Interviewer: The target is Protein S100 from Neognathae, with this sequence: MSTPLEDAMNTLIRIFHHYSGKEGDRYKLSKAELKELLASELTDFLSGQNDPLLVDKIMKDLDSNKDNEVDFNEFMTLVAALTVACNDFFEEQLKEEGF

The starting minibinder is: SNSSSLQTIIFAIILARLIKFVLKNPGSPKAQRKINSYERLVDRKDLDPEIRKNFEEQVDVLREIVKNGDPSAAKELEELRKQLIELIKKKEEQ

Predicted complex (target, then binder):
């Protein structure tokens, strides 16, 4: 029986490979695969944001080795940055409520 | 830097979620408190001045939605988000 943290880690791994395994290098995300992942898995974050330039911007920021693909390490950078920012926002909400 | 650029995108994403919450729950005291919290968070971050101004303008529109329930303000948010994307693109070219 896995713990909730182990489940979360496995879910991140499965999600990444679900989209990266569709075409091209099966272990890296193309721009098209990244767009699909963001639209399908981060719908609340990107609701109504299908601008190709935004996806291209995210891709360029994550693609540190300039191969036009995102590996798992780079994907985890995005996940970490999103999670930290969401936590920062949550903590501000606690302050506003007096906790 | 790439980190600073990613920070901009992430705060734009968080703002999009806040907008969705406010439009769904405009009369909720939580809507006003979340707007205040977002504003304070953005104020503490080292963001590009033009990007910060755009975020602040969207916050102002959200406050008007909470106060008045005005559907036309949603169109103003849409325009501000289009401007944000143009600003992000412009800054990357520099």
């Amino acid at each position: 029986m896995s713990t909730p943290l182990e489940d979360a880690m496995n879910t991140l791994i499965r999600i990444f490979h679900h989209y990266s395994g569709k075409e091209g290098d099966r272990y890296k995300l193309s721009k098209a695969e990244l767009k699909e992942l963001l639209a399908s898995e981060l719908t609340d974050f990107l609701s109504g944001q299908n601008d190709p330039l935004l996806v291209d911007k995210i891709m360029k920021d994550l693609d540190s080795n300039k191969d036009n693909e995102v590996d798992f390490n780079e994907f985890m950078t995005l996940v970490a940055a999103l999670t930290v920012a969401c936590n920062d926002f949550f903590e501000e909400q606690l302050k506003e409520e007096g906790f | 830097s790439n980190s600073s650029s990613l920070q901009t995108i992430i705060f734009a994403i968080i703002l999009a979620r806040l907008i969705k919450f406010v439009l769904k729950n405009p009369g909720s005291p939580k809507a006003q408190r979340k707007i205040n919290s977002y504003e304070r968070l953005v104020d503490r971050k080292d963001l590009d001045p033009e990007i910060r101004k755009n975020f602040e303008e969207q916050v102002d529109v959200l406050r008007e939605i909470v106060k008045n329930g005005d559907p036309s303000a949603a169109k103003e948010l849409e325009e501000l988000r289009k401007q944000l994307i143009e600003l992000i693109k412009k800054k990357e070219e520099q």

Designer: All the structures and binding outcomes here are computer predictions, not measurements.

Interviewer: The first step is I85L. Binder Ile85, in helix 4, rests against target Asp51. What happens?

Designer: Predicted binding is about the same, so the starting sequence remains the working design. Leucine touches target Leu53 instead, while binder Lys89 loses that residue and binder Lys20 loses its salt bridge to target Asp44. The gain and losses may cancel.

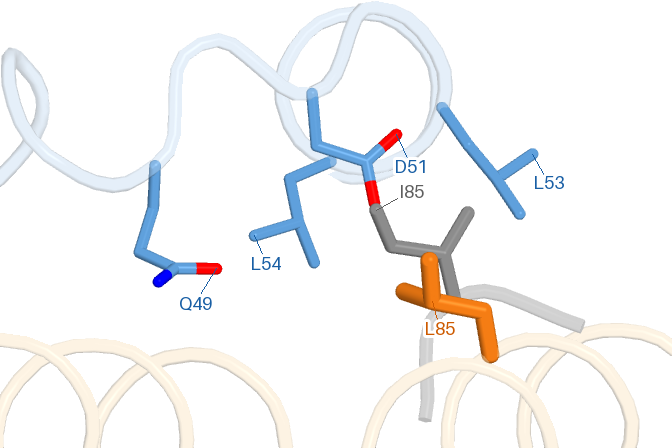
I85L near target Asp51 and Leu53, with the old side chain gray, the new one orange and target residues blue. Here and below, any dashes link polar atoms that lie close in one sampled model; a bond that most other predictions lack is treated as absent in the text.

Interviewer: What about L41H? Binder Leu41, in helix 2, lies against target Asp88, Phe89 and Glu92.

Designer: It is predicted to bind more weakly, and Leu41 stays. The variant has no reliable placement on the target, so its contacts are unknown. Polar histidine probably covers the Phe89 ring less well than leucine.

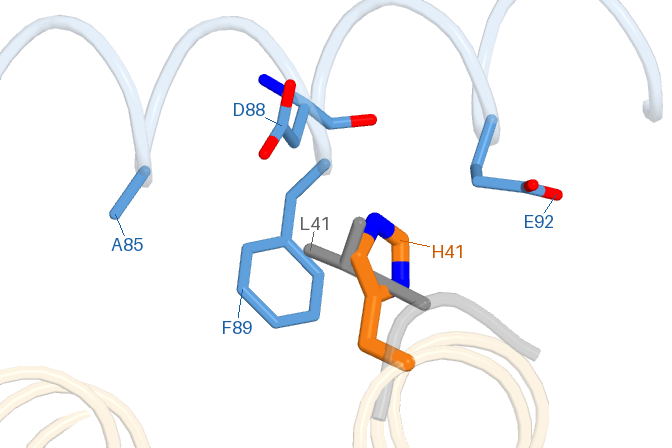
L41H with target Asp88, Phe89 and Glu92.

Interviewer: Next is S37A. Binder Ser37, also in helix 2, touches target Phe89, Glu92 and Gln93 and hydrogen-bonds to the Glu92 backbone.

Designer: The prediction is tighter binding, and this becomes the working design. Alanine keeps all three neighbours without the hydrogen bond. A methyl group likely suits the aromatic ring better than a hydroxyl, and alanine also favors a helix.

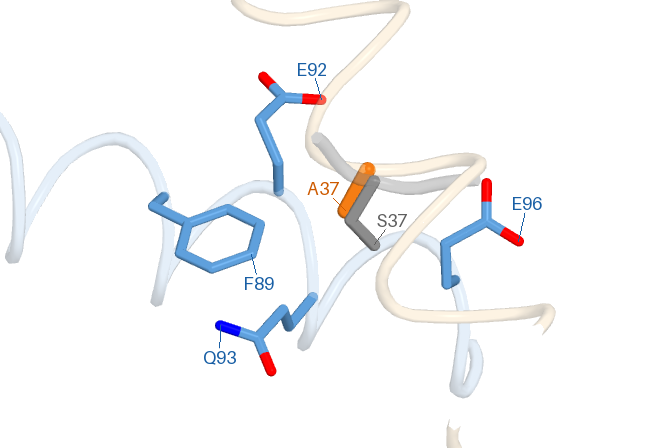
S37A beside target Phe89, Glu92 and Gln93.

Interviewer: And A37E, replacing that alanine against target Phe89, Glu92 and Gln93?

Designer: That is predicted to bind far more weakly, so alanine stays. No trustworthy arrangement of the complex emerges. Glutamate presumably crowds a small space and brings negative charge to an already acidic helix.

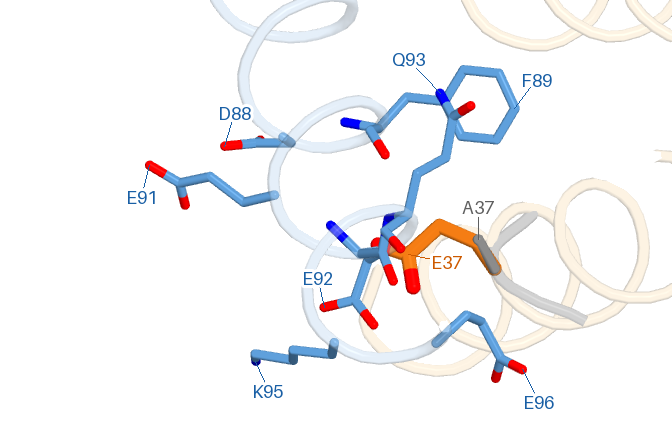
A37E laid onto the earlier design's pose, with target Phe89, Glu92, Gln93 and Glu96.

Interviewer: E92W changes the binder's own Glu92, in helix 4. It touches target Lys57, pairs with Lys60 and sits near the like charge of Asp61.

Designer: Predicted binding hardly moves, and the change is not kept. Tryptophan lies along both target lysines. That contact, and relief from repulsion, may offset the lost salt bridge.

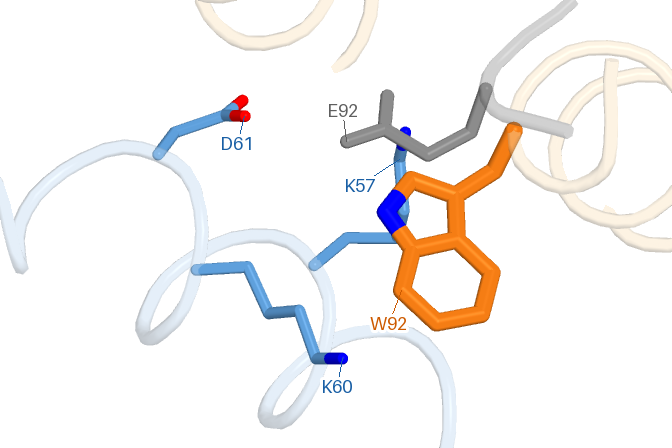
E92W with target Lys57, Lys60 and Asp61.

Interviewer: How does L41K fare, at the binder leucine next to target Asp88, Phe89 and Glu92?

Designer: It is predicted to bind much more weakly and is dropped. The complex is too uncertain to read contacts from. Nearby acids might seem to invite lysine, but together with the histidine result, this suggests that hydrophobic cover for Phe89 matters more.

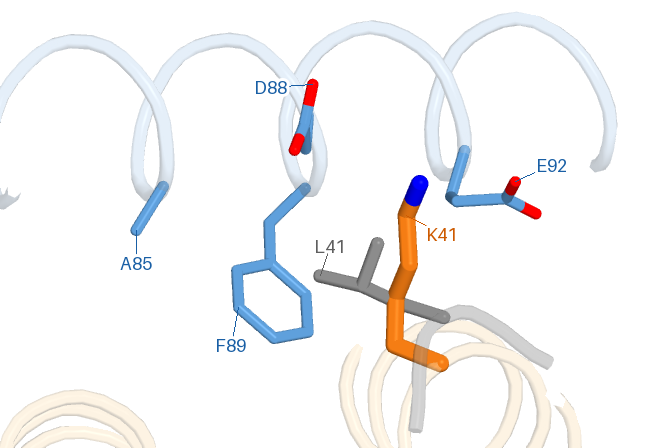
L41K among target Asp88, Phe89 and Glu92.

Interviewer: Now L6F+R17Y+K34I. In helix 1, binder Leu6 touches target Asp61, while Arg17 touches target Phe45 and forms a salt bridge and hydrogen bond with Asp44. Binder Lys34, in helix 2, hydrogen-bonds to target Gln93.

Designer: The combination is predicted to bind more weakly, so none is kept. Phe6 meets target Asp61 and Leu62, Tyr17 stays against Asp44 and Phe45, and Ile34 moves to Phe89. The lost polar bonds may outweigh the added hydrophobic contact, but no single change can be blamed.

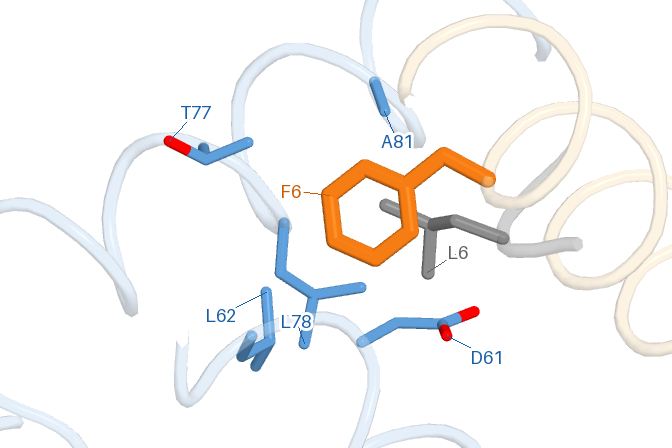
L6F with target Asp61, Leu62 and Leu78.

Interviewer: What does I13M do? Binder Ile13, in helix 1, touches target Phe45 and Leu46.

Designer: It is predicted to bind far more tightly, and Met13 enters the working design. Methionine itself holds only Phe45, but binder Arg17 gains a backbone-to-backbone hydrogen bond with target Asp44, and binder Lys20 touches Asp44 and bonds to the backbone of target Thr43. A flexible, unbranched side chain may let helix 1 settle better here.

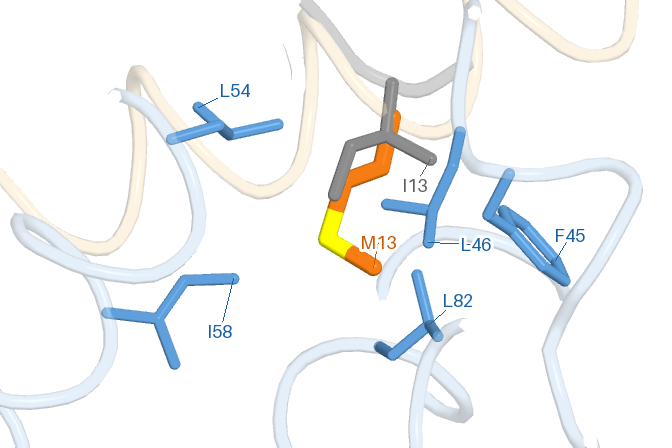
I13M with target Phe45, Leu46, Ile58 and Leu82.

Interviewer: Next door is I14W. Binder Ile14 sits against target Ala85, Cys86 and Phe89.

Designer: Predicted binding is far weaker, so Ile14 remains. Tryptophan reaches target Phe45 and keeps Cys86 and Phe89, but leaves Ala85. Although binder Leu6 and Phe11 gain contacts, those just acquired by Arg17 and Lys20 disappear. The bulky ring probably shifts the helix.

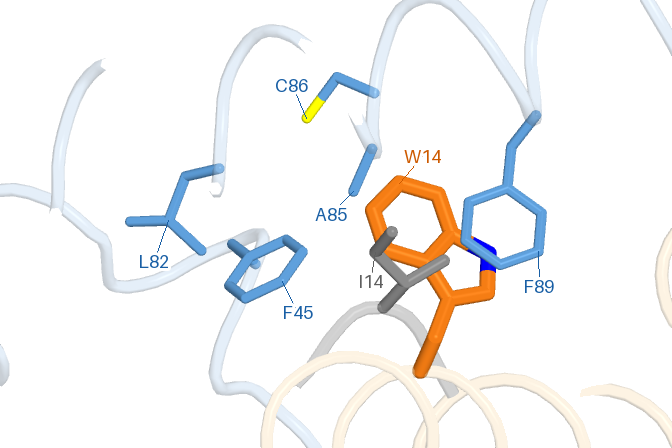
I14W with target Phe45, Ala85, Cys86 and Phe89.

Interviewer: Then N54L, in binder helix 3, where Asn54 has no stable contact with the target.

Designer: Binding is predicted to be essentially unchanged, and Asn54 stays. Leucine also makes no lasting contact, as fits a position away from the interface. Binder Lys34 lies less closely against target Gln93, with no evident cost.

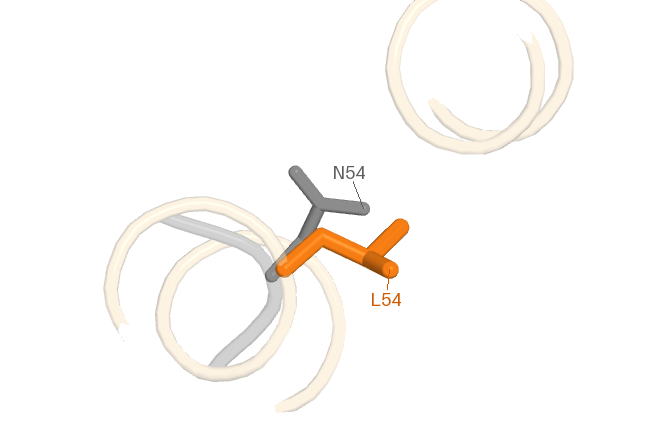
N54L, with no target residue close enough to be drawn.

Interviewer: Consider M13F+I14L+N36A. Binder Met13 touches target Phe45; Ile14 touches target Ala85, Cys86 and Phe89; and Asn36, in helix 2, hydrogen-bonds to target Glu96.

Designer: This set is predicted to bind far more weakly and is discarded. Phe13 spreads over target Phe45, Leu46 and Ile58, but Leu14 loses Phe89, and Ala36 touches Glu96 without bonding. Binder Arg17 and Lys20 lose hydrogen bonds to the target backbone, though Lys20 gains a salt bridge. A poorer fit of helix 1 is plausible, but the three effects cannot be separated.

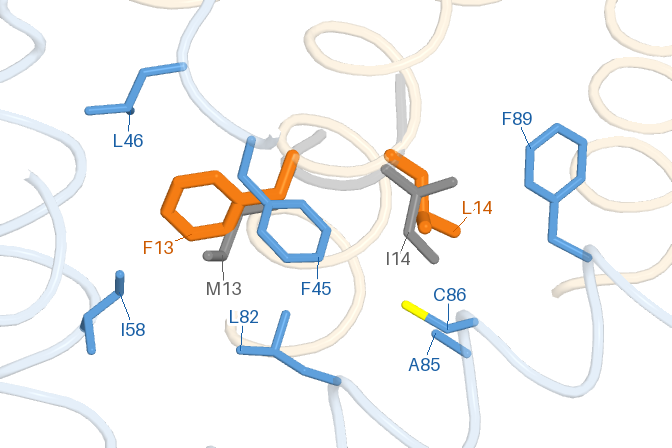
M13F+I14L with target Phe45, Leu46, Ile58, Ala85, Cys86 and Phe89.

Interviewer: What about L18F? Binder Leu18, in helix 1, only grazes target Phe89.

Designer: The variant is predicted to bind more weakly, so leucine stays. Phenylalanine does reach Phe89, and binder Lys20 gains bonds to target Asp44, while binder Ile85 loses target Leu54. These contacts do not readily explain the decline.

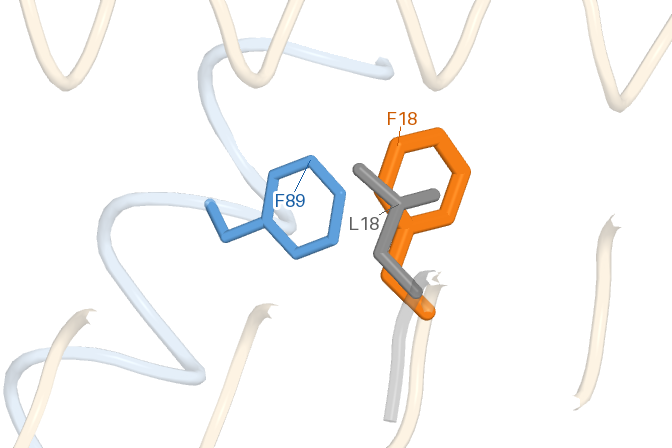
L18F beside target Phe89.

Interviewer: And I14Q, at the binder isoleucine facing target Ala85, Cys86 and Phe89?

Designer: Much weaker binding is predicted, and the change is rejected. Glutamine touches Ala85 and hydrogen-bonds to its backbone but gives up Cys86 and Phe89. Taken with tryptophan, this suggests the site needs both hydrophobicity and moderate size.

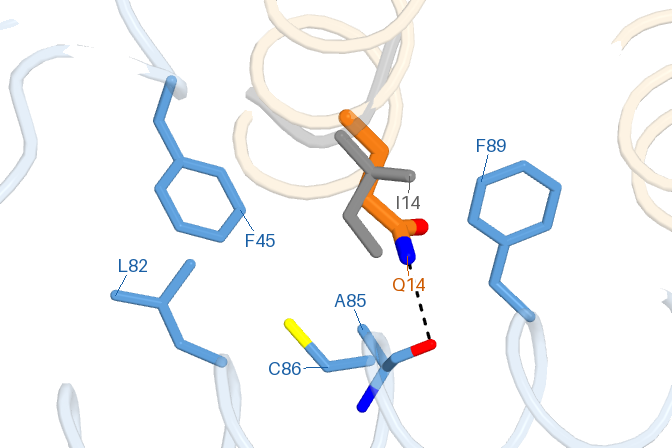
I14Q with target Ala85, Cys86 and Phe89.

Interviewer: Next comes K34Y+I88E+E92A. Binder Lys34 hydrogen-bonds to target Gln93. In helix 4, Ile88 touches target Lys57, and Glu92 forms salt bridges with target Lys57 and Lys60.

Designer: Together they are predicted to bind more weakly, leaving the working design as it is. Tyr34 touches Gln93 without the bond, Glu88 pairs with Lys57 but nears the negative target Asp51, and Ala92 loses its hold on the target. Binder Ser5, Arg17 and Lys20 also lose hydrogen bonds. Any of these could contribute.

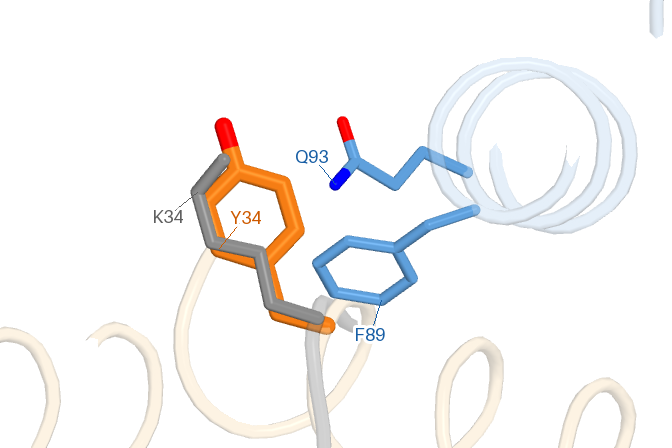
K34Y with target Phe89 and Gln93.

Interviewer: How about I9L+I10A+K89D? In helix 1, binder Ile9 touches target Leu54, Lys57 and Ile58, and Ile10 touches target Ala81 and Leu82. Binder Lys89, in helix 4, has no persistent partner.

Designer: This trio is predicted to bind more tightly, and all three are carried forward. Leu9 and Ala10 keep the same neighbours, and Asp89 forms a salt bridge with target Lys57. Binder Leu6 gains target Leu62 and Thr77, and binder Phe11 gains target Ala85, though some hydrogen bonds go. The smaller alanine may let the helix sit closer, and the charge pair may help, but the credit belongs to the group.

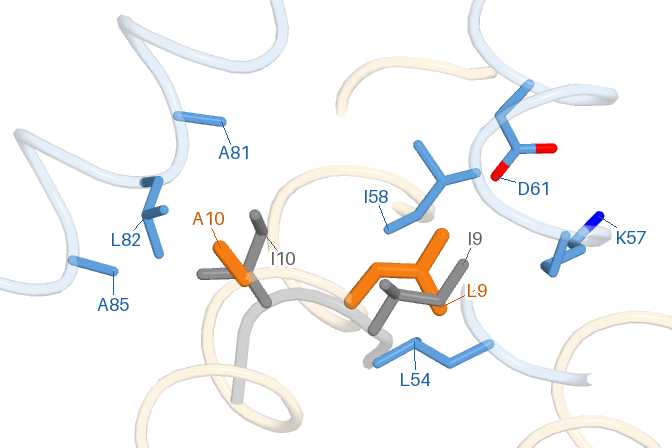
I9L+I10A with target Leu54, Lys57, Ile58, Ala81 and Leu82.

Interviewer: What of N2K? Binder Asn2, at the start of helix 1, just brushes target Asp61.

Designer: Predicted binding holds level, so Asn2 stays. Lysine only skims target Asp61 and Ser64, probably remaining too exposed to form a stable charge pair.

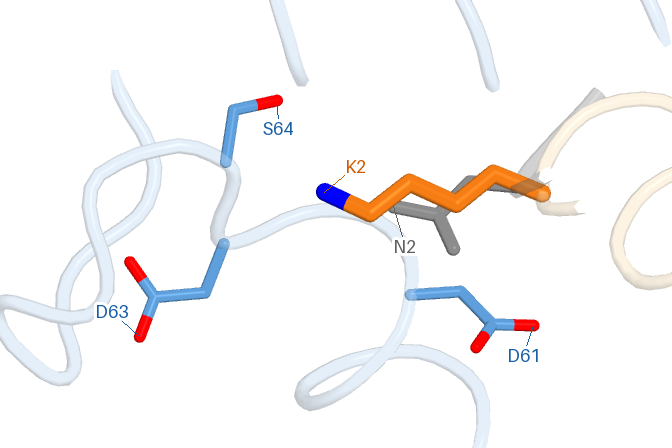
N2K near target Asp61, Asp63 and Ser64.

Interviewer: And I85N? Binder Ile85 now lies against target Leu53, Leu54 and Lys57.

Designer: It is predicted to bind more weakly, and isoleucine is retained. Asparagine keeps only Lys57, and binder Leu9, Ala16 and Lys82 each lose a contact. Since leucine was tolerated earlier, this position likely needs a hydrophobic side chain.

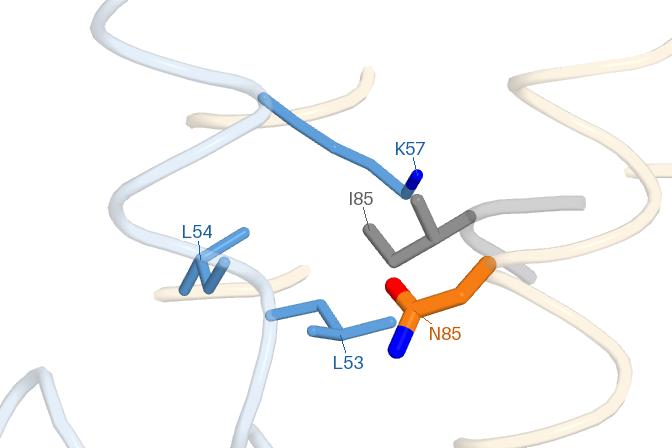
I85N with target Leu53, Leu54 and Lys57.

Interviewer: Which design comes out best overall?

Designer: The one carrying I9L+I10A+I13M+S37A+K89D, which is predicted to bind far more tightly than the start, in a confidently modelled complex. Its sequence is: SNSSSLQTLAFAMILARLIKFVLKNPGSPKAQRKINAYERLVDRKDLDPEIRKNFEEQVDVLREIVKNGDPSAAKELEELRKQLIELIDKKEEQ

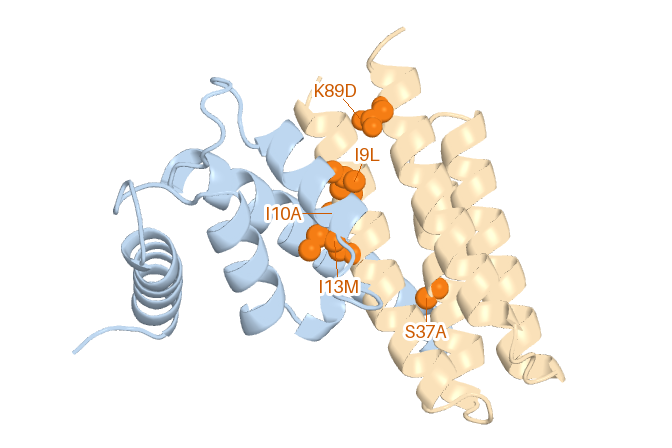
The final complex, with the target pale blue, the binder pale orange and side chains that differ from the start as orange spheres.

Interviewer: So what does this target want from a binder?

Designer: The predictions favor a well-fitted hydrophobic face on helix 1. Binder Leu6, Leu9, Ala10, Met13 and Ile14 cover a surface that includes target Phe45, Leu54, Ile58, Leu78, Leu82 and Phe89. Flexible methionine at 13 and medium-sized isoleucine at 14 have the clearest support. Helix 2 meets target Phe89 best with a small nonpolar residue at 37 and leucine at 41, and helix 4 needs an aliphatic residue at 85 beside target Leu53 and Leu54.

Around that core, the favored design has polar partners: binder Arg17 and Lys20 near target Asp44, binder Arg40, Arg44 and Lys45 along the target's acidic helix, and binder Asp89 at target Lys57. None of these is tested alone. The predictions argue against polar side chains at 14, 41 and 85, glutamate at 37, and larger rings at 14 and 18, even where those add contacts.